# Side-chain swaps in a minibinder against a bacterial HEPN domain protein

The starting design was a helical minibinder of 75 residues, modelled against a bacterial HEPN domain-containing protein. Its second and third helices, the following loop and the start of its fourth helix lay across a largely helical surface. All structures and binding effects described here were predicted by computation, and none was measured in a laboratory.

Target sequence: MTVFESDYFQKLKFDGGQVKRFSTAARKDLKIASGANQPEVIFKFSYDALIKLGIALVAAQGYKIRSRAGHHVKIIEKLSEILQDGNIEIYANQMRKIRNADFYDGGFLITTKQAKDFLKFVENVFKQAARY

Starting binder sequence: SLPTEQEIYDLFRANGFSDGQAKHFARFYAQLLPDSPAALDILLAEMEEFSDDLDDDDRGALRAGKILKKAMEAQ

Predicted structure:
């Protein structure tokens, strides 16, 4: 059973435009990632596509995510729950942790192979969402 | 010509970003700019359109990107 905690989710007045707005942006980001050559660009747009897809699916359930600390964790959790695939949460959280480590450490981070592997993961999530 | 990663880093440090943030954003933007002439504008417009949904990392990326765009226009 999917529970939308009020600290992180606001019940959305019906607005099919929110679903369309985020799903359109998610697909645009995925297309950019698929055509990019540089690992930081591939990773950034893959991750953003995944998050926007999660926001769109949450909106389709009648909720809007509140922007606050930890809200990506909650979006990833709902994405996995809505699509009924626990592997989504595992791999999406790996991406989130890499993104956070990059941001705080300023270190050398992701290879082209890693970025393309994550892109393939995100493409598979989009395929699952299209059938749902 | 496109700014180097070091030039972008120095710009961000001069604008108050921490060492880690400046390294992170400079690496990203140095990779973004060569991919497409419009890539920076596309990213900034998207982040502004969805600004209510950005986390702190992306709010920082948006601020850094605006600073970079302004610096490139001044050149």
């Amino acid at each position: 059973m999917t529970v939308f905690e009020s600290d992180y989710f606001q019940k959305l007045k019906f607005d099919g435009g929110q679903v369309k707005r985020f799903s359109t942006a998610a697909r645009k980001d995925l297309k950019i990632a698929s055509g990019a050559n540089q690992p930081e660009v591939i990773f950034k747009f893959s991750y953003d596509a995944l998050i926007k897809l999660g926001i769109a699916l949450v909106a389709a359930q009648g909720y809007k995510i509140r922007s606050r600390a930890g809200h990506h964790v909650k979006i990833i959790e709902k994405l996995s729950e809505i699509l009924q695939d626990g592997n989504i949460e595992i791999y999406a959280n790996q991406m989130r942790k890499i993104r956070n480590a990059d941001f705080y450490d300023g270190g050398f981070l992701i290879t082209t192979k890693q970025a393309k592997d994550f892109l393939k993961f995100v493409e598979n999530v989009f395929k699952q969402a299209a059938r749902y | 010509s496109l700014p180097t990663e070091q030039e972008i880093y120095d710009l961000f440090r001069a604008n108050g970003f921490s060492d880690g943030q400046a390294k992170h954003f400079a690496r990203f933007y140095a990779q973004l700019l060569p991919d497409s002439p419009a890539a920076l504008d596309i990213l900034l417009a998207e982040m502004e359109e969805f600004s209510d949904d950005l986390d702190d990392d992306d709010r920082g990326a948006l601020r850094a990107g605006k600073i970079l765009k302004k610096a490139m226009e001044a050149q």

Helix 2 of the binder faced target Glu40, Lys44 and Phe103, while helix 3 ran past target Phe45, Lys52 and Phe22. The loop approached target Ser67, His71 and His72, and helix 4 began beside target Arg99. Each variant was made by swapping binder residues in the baseline, meaning the best design up to that point.

## Leu54Tyr

The first variant placed tyrosine at loop position 54, where the leucine's backbone had formed a hydrogen bond to target Ser67. Predicted affinity fell sharply, and the starting design remained the baseline. The tyrosine hydrogen-bonded to target Lys52, and the Ser67 link disappeared. The larger ring may have repositioned the loop, at a cost that new packing elsewhere could not repay.

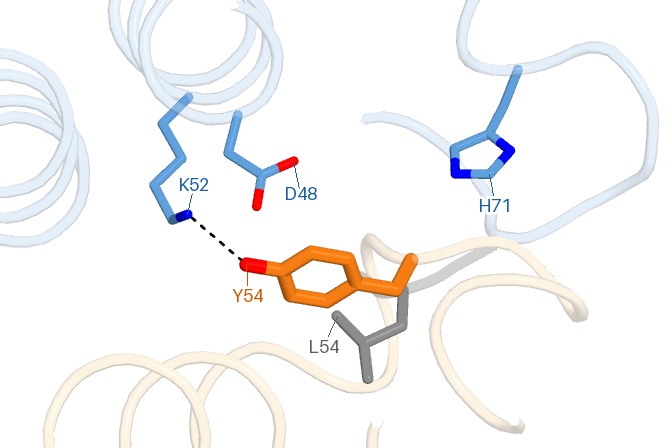
Leu54Tyr, with the old side chain in gray, the new one in orange and target Asp48, Lys52 and His71 in blue. These views use one predicted model apiece and draw its polar contacts as dashes; a bond that most other predictions lack is treated as absent in the text.

## Arg27Gln

Glutamine replaced Arg27 in helix 2, which had made a salt bridge with target Glu40 and a hydrogen bond to the backbone of target Gly107. The variant scored far below the baseline and was dropped. It could not be placed reliably on the target, so the loss of charge pairing is only a plausible explanation.

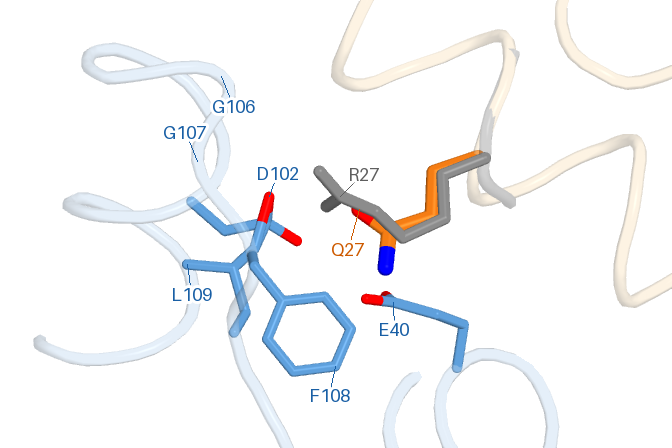
Arg27Gln, overlaid on the earlier design's pose near target Glu40, Asp102 and Gly107.

## Asp57Tyr

In helix 4, Asp57 had rested against target Arg99 and Phe103, forming a salt bridge with the arginine. Swapping it for tyrosine was predicted to be advantageous, and this variant became the baseline. The ring retained both neighbours and also reached target Lys44, while binder Arg27 gained a hydrogen bond to the backbone of target Phe108. Aromatic rings fit well against long basic side chains and other rings, which probably outweighed the lost salt bridge.

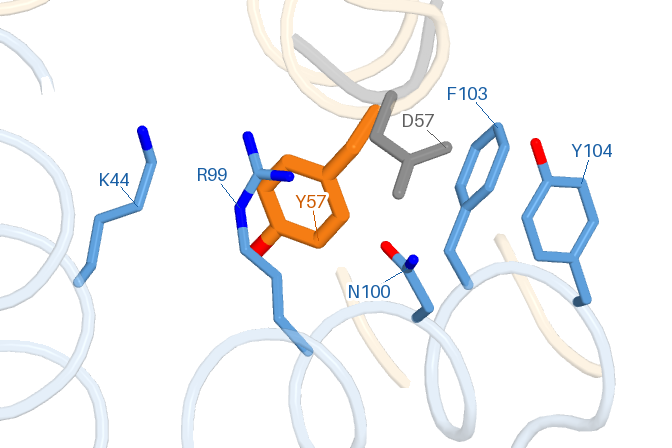
Asp57Tyr beside target Lys44, Arg99 and Phe103.

## Arg27Ala

Binder Arg27 was next cut back to alanine. In the new baseline it had paired with target Glu40 and Asp102, touched target Leu109 and bonded to the backbone of target Phe108. Predicted affinity fell, and arginine stayed. Alanine made no lasting contact, presumably because a methyl group has neither the reach nor the charge to engage this acidic patch.

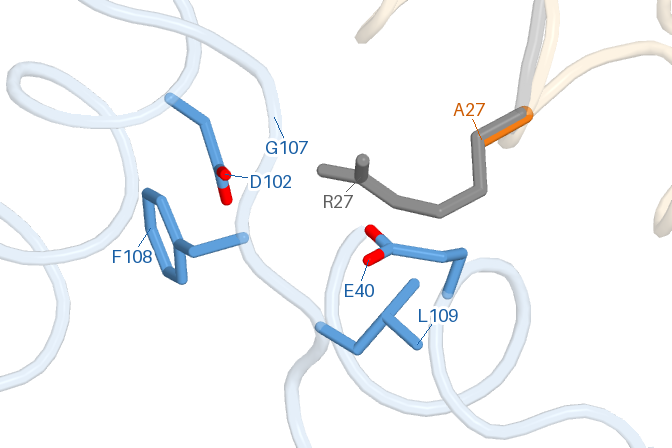
Arg27Ala with target Glu40, Asp102, Phe108 and Leu109.

## Phe28Leu

Leucine took the place of Phe28, a helix 2 residue lying against target Glu40 and Lys44. The swap was predicted to be tolerated, scoring about level with the baseline, which was retained. Leucine touched the same residues, suggesting that nonpolar bulk mattered more here than aromatic character.

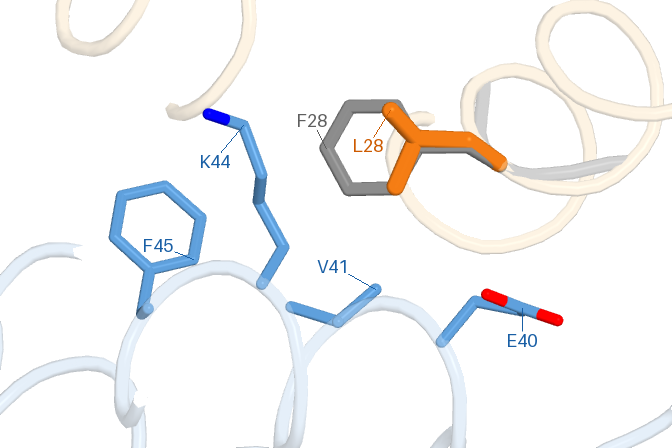
Phe28Leu among target Glu40, Val41, Lys44 and Phe45.

## Arg27Tyr

This variant exchanged binder Arg27, the charged partner of target Glu40 and Asp102, for tyrosine. It scored below the baseline and was set aside. The ring settled against target Glu40 and Phe108, but the salt bridges and the backbone hydrogen bond were gone. Together with the glutamine and alanine results, this pointed to a preference for positive charge.

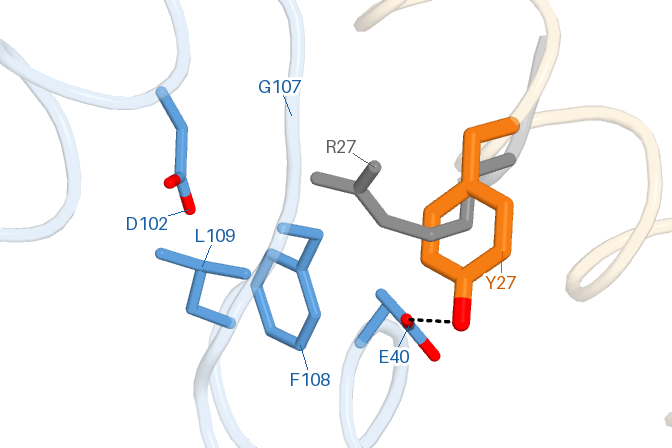
Arg27Tyr near target Glu40, Asp102 and Phe108.

## Asp55Gln

Loop residue Asp55, swapped here for glutamine, had touched and hydrogen-bonded to target His72 while forming a salt bridge with target Arg99. The change was predicted to be severely damaging and was not kept. Glutamine lay against target His71 and His72 but made neither polar interaction. A short, charged carboxylate appeared to suit this site much better than a longer, neutral amide.

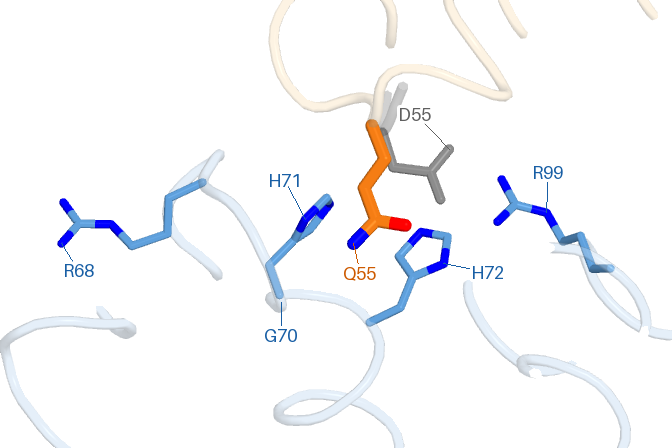
Asp55Gln beside target His71, His72 and Arg99.

## Asp58Glu

Glutamate lengthened the side chain at position 58 in helix 4, where aspartate had paired with target Lys44 and Arg99 while sitting near the negative charge of target Asp48. Predicted affinity fell, leaving the baseline unchanged. Glutamate lost the salt bridges yet remained close to Asp48. The extra methylene probably moved the charge out of a favorable position without relieving the repulsion.

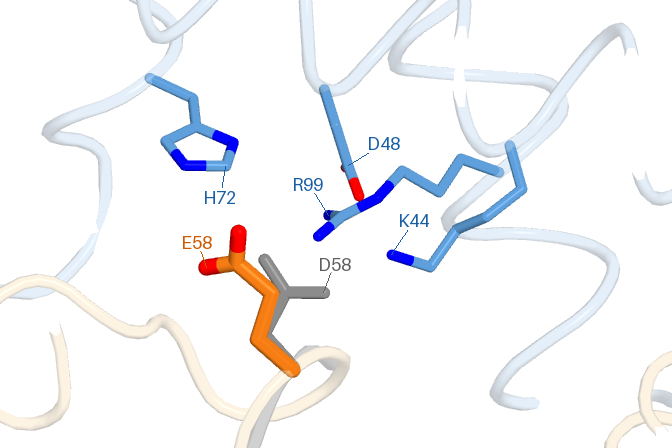
Asp58Glu with target Lys44, Asp48 and Arg99.

## Phe50Glu

Phe50 in helix 3 had nestled among target Arg21, Phe22, Ala25 and Lys52. With glutamate in its place, the variant scored below the baseline and was discarded. The acid formed a salt bridge with Lys52 but gave up the ring's packing, and binder Asp53 lost touch with target Phe22. The new charge pair seemed a poor trade for that nonpolar contact.

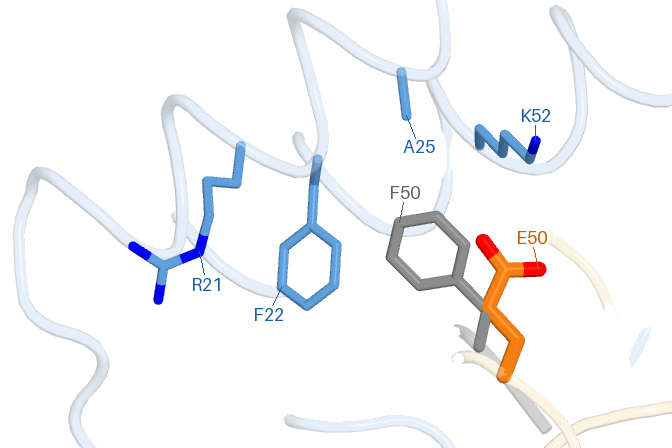
Phe50Glu among target Arg21, Phe22, Ala25 and Lys52.

## Ala39Val, Glu49Asp and Leu54Asn

This variant combined Ala39Val and Glu49Asp in helix 3 with Leu54Asn in the loop. Ala39 had lacked a consistent partner, Glu49 had paired with target Arg21, and the Leu54 backbone had bonded to target Ser67. Predicted affinity fell steeply, and none of the swaps was kept. No dependable bound arrangement emerged, so the loss could not be traced to any one contact or swap.

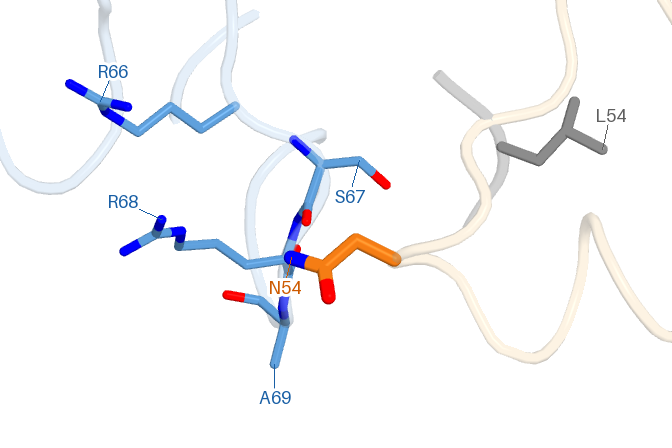
Leu54Asn, superimposed on the earlier design's pose beside target Arg66, Ser67 and Arg68.

## Ala39Leu

Binder Ala39, which had no persistent contact with the target, was then changed alone to leucine. Predicted affinity was essentially unchanged, and the baseline stood. Leucine reached target Ile32, but binder Asp35 no longer rested on target Asn37 and Gln38. These shifts, along with new contacts in the loop, may have cancelled out.

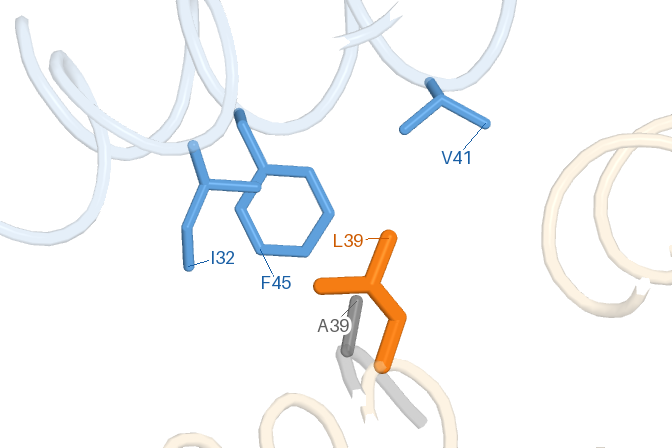
Ala39Leu near target Ile32, Val41 and Phe45.

## Phe28Val, Leu32Ala and Phe50Arg

Phe28Val and Leu32Ala shortened helix 2 side chains, the first of which had touched target Glu40 and Lys44 and the second target Val41. Phe50Arg replaced the ring beside target Arg21, Phe22, Ala25 and Lys52. The combination scored far below the baseline and was dropped. Its position on the target was uncertain. Reduced nonpolar bulk and a positive charge near basic target residues could both have contributed, but their effects were not separable.

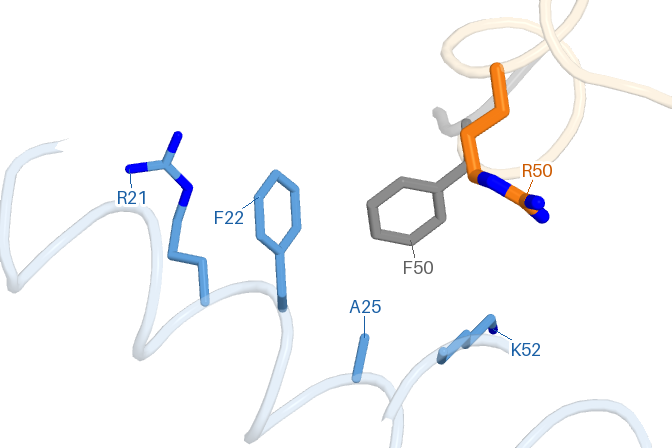
Phe50Arg with target Arg21, Phe22, Ala25 and Lys52.

## Asp53Gln

Glutamine replaced loop residue Asp53, which had touched target Phe22 and hydrogen-bonded through its backbone to target His71. The variant scored about the same as the baseline and was not carried forward. Glutamine preserved the backbone bond and leaned on target Ile55 and Ile65 in place of Phe22. A negative charge therefore seemed dispensable at this position.

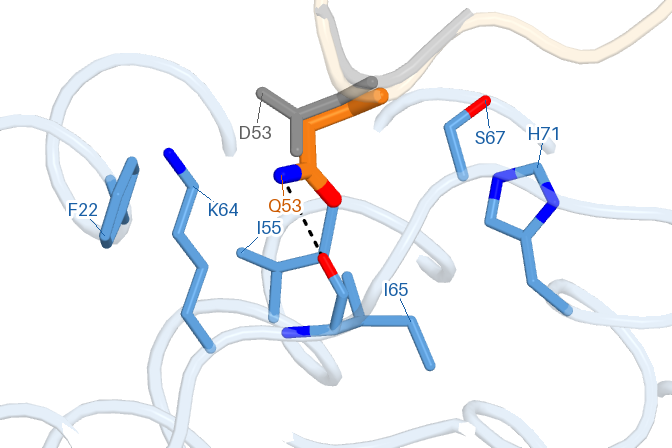
Asp53Gln beside target Phe22, Ile55, Ile65 and His71.

## Gln31Leu, Pro34Ala and Asp53Tyr

Gln31Leu and Pro34Ala in helix 2 accompanied Asp53Tyr in the loop. Gln31 had touched target Gln38, Pro39 and Glu40, bonding to the backbone of the last. Pro34 had no regular partner, and Asp53 had met target Phe22 and His71. Predicted affinity rose, and all three swaps entered the baseline.

Tyr53 kept the backbone bond to target His71 and spread across target Phe22, Ile55, Lys64 and Ile65. Leu31 stayed against target Gln38 and Glu40, while Ala34 made no stable contact. Fuller coverage of a largely nonpolar patch by the tyrosine is a reasonable explanation, but removing proline may also have steadied the helix, and no swap was tested alone.

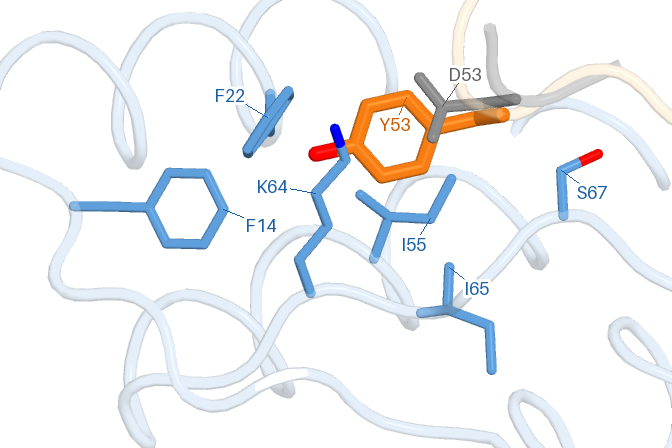
Asp53Tyr among target Phe22, Ile55, Lys64 and Ile65.

## Leu32Pro, Glu46Leu and Phe50Trp

Leu32Pro altered a helix 2 residue that now lay against target Val41 and Phe45. In helix 3, Glu46Leu removed an acid paired with target Lys52 and close to target Asp29, and Phe50Trp enlarged the ring beside target Phe22, Ala25 and Lys52. Together they were predicted to be highly damaging, and the baseline held.

Tryptophan kept the ring's contacts and added target Ile55, but Pro32 and Leu46 had no sustained partners. Proline may have distorted helix 2, whose His24 lost packing with target Asp102 and Phe103, although the missing salt bridge or the larger ring could also have mattered.

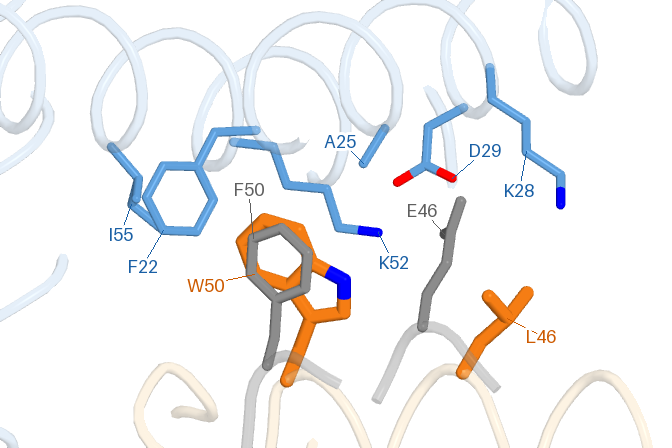
Phe50Trp and Glu46Leu with target Phe22, Ala25, Asp29, Lys52 and Ile55.

## Arg27Tyr, Tyr53Phe and Asp55Gln

Arg27Tyr replaced the binder's partner for target Glu40 and Phe108, Tyr53Phe removed the hydroxyl from the ring beside target Ile55 and Ile65, and Asp55Gln changed the acid linked to target His72 and Arg99. The variant scored far below the baseline and was not adopted.

Phe53 reproduced the tyrosine's contacts. Tyr27 and Gln55 made hydrogen bonds to target Glu40 and Arg99, respectively, where salt bridges had been. Each of these two swaps had lowered predicted affinity alone, making the lost charge pairs the likeliest cause.

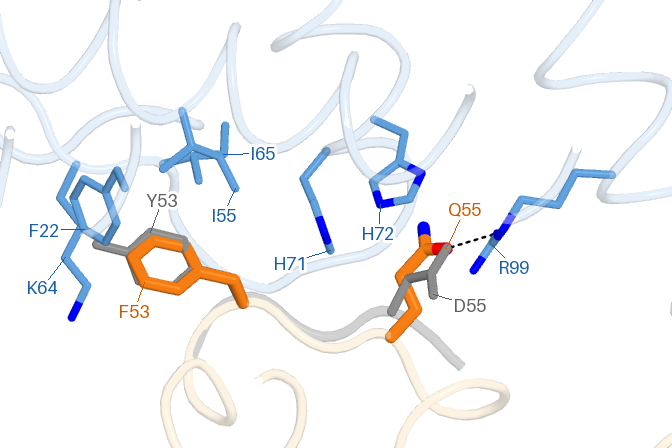
Tyr53Phe and Asp55Gln near target Phe22, Ile55, Ile65, His71, His72 and Arg99.

## The final design: Gln31Leu, Pro34Ala, Asp53Tyr and Asp57Tyr

The best design carried Asp57Tyr together with Gln31Leu, Pro34Ala and Asp53Tyr. It scored far above the starting design, and its interface was predicted with confidence.

Final binder sequence: SLPTEQEIYDLFRANGFSDGQAKHFARFYALLLADSPAALDILLAEMEEFSDYLDDYDRGALRAGKILKKAMEAQ

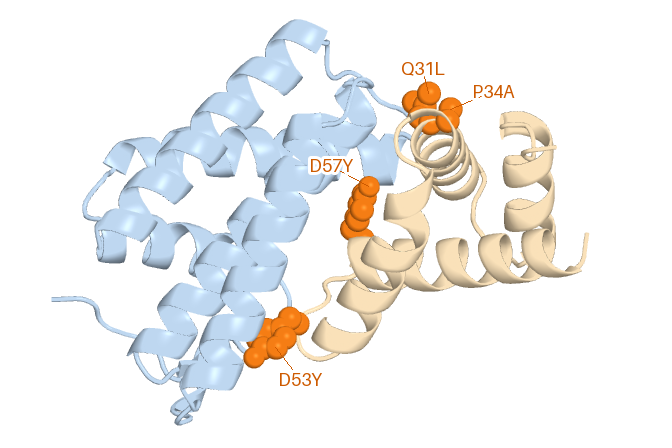
The final complex, with the target in pale blue, the binder in pale orange and side chains that differ from the start as orange spheres.

Against this target, the predictions favored well-placed charges alongside aromatic packing. The preferred charges were arginine at binder position 27 facing target Glu40, aspartate at 55 facing target His72 and Arg99, and aspartate at 58 between target Lys44 and Arg99. The preferred rings were phenylalanine at 50 against target Phe22, Ala25 and Lys52, and tyrosine at 57 against target Lys44, Arg99 and Phe103. Tyrosine at 53 over target Ile55 and Ile65, and leucine at 32 against target Val41 and Phe45, were supported only by combined swaps.

Binder positions 28 and 39 tolerated leucine, and 53 tolerated glutamine. The predictions disfavored neutralizing positions 27 or 55, lengthening the acid at 58, putting a charge at 50 and placing tyrosine at 54. With less certainty, they also argued against alanine or proline at position 32, on the contact face of helix 2.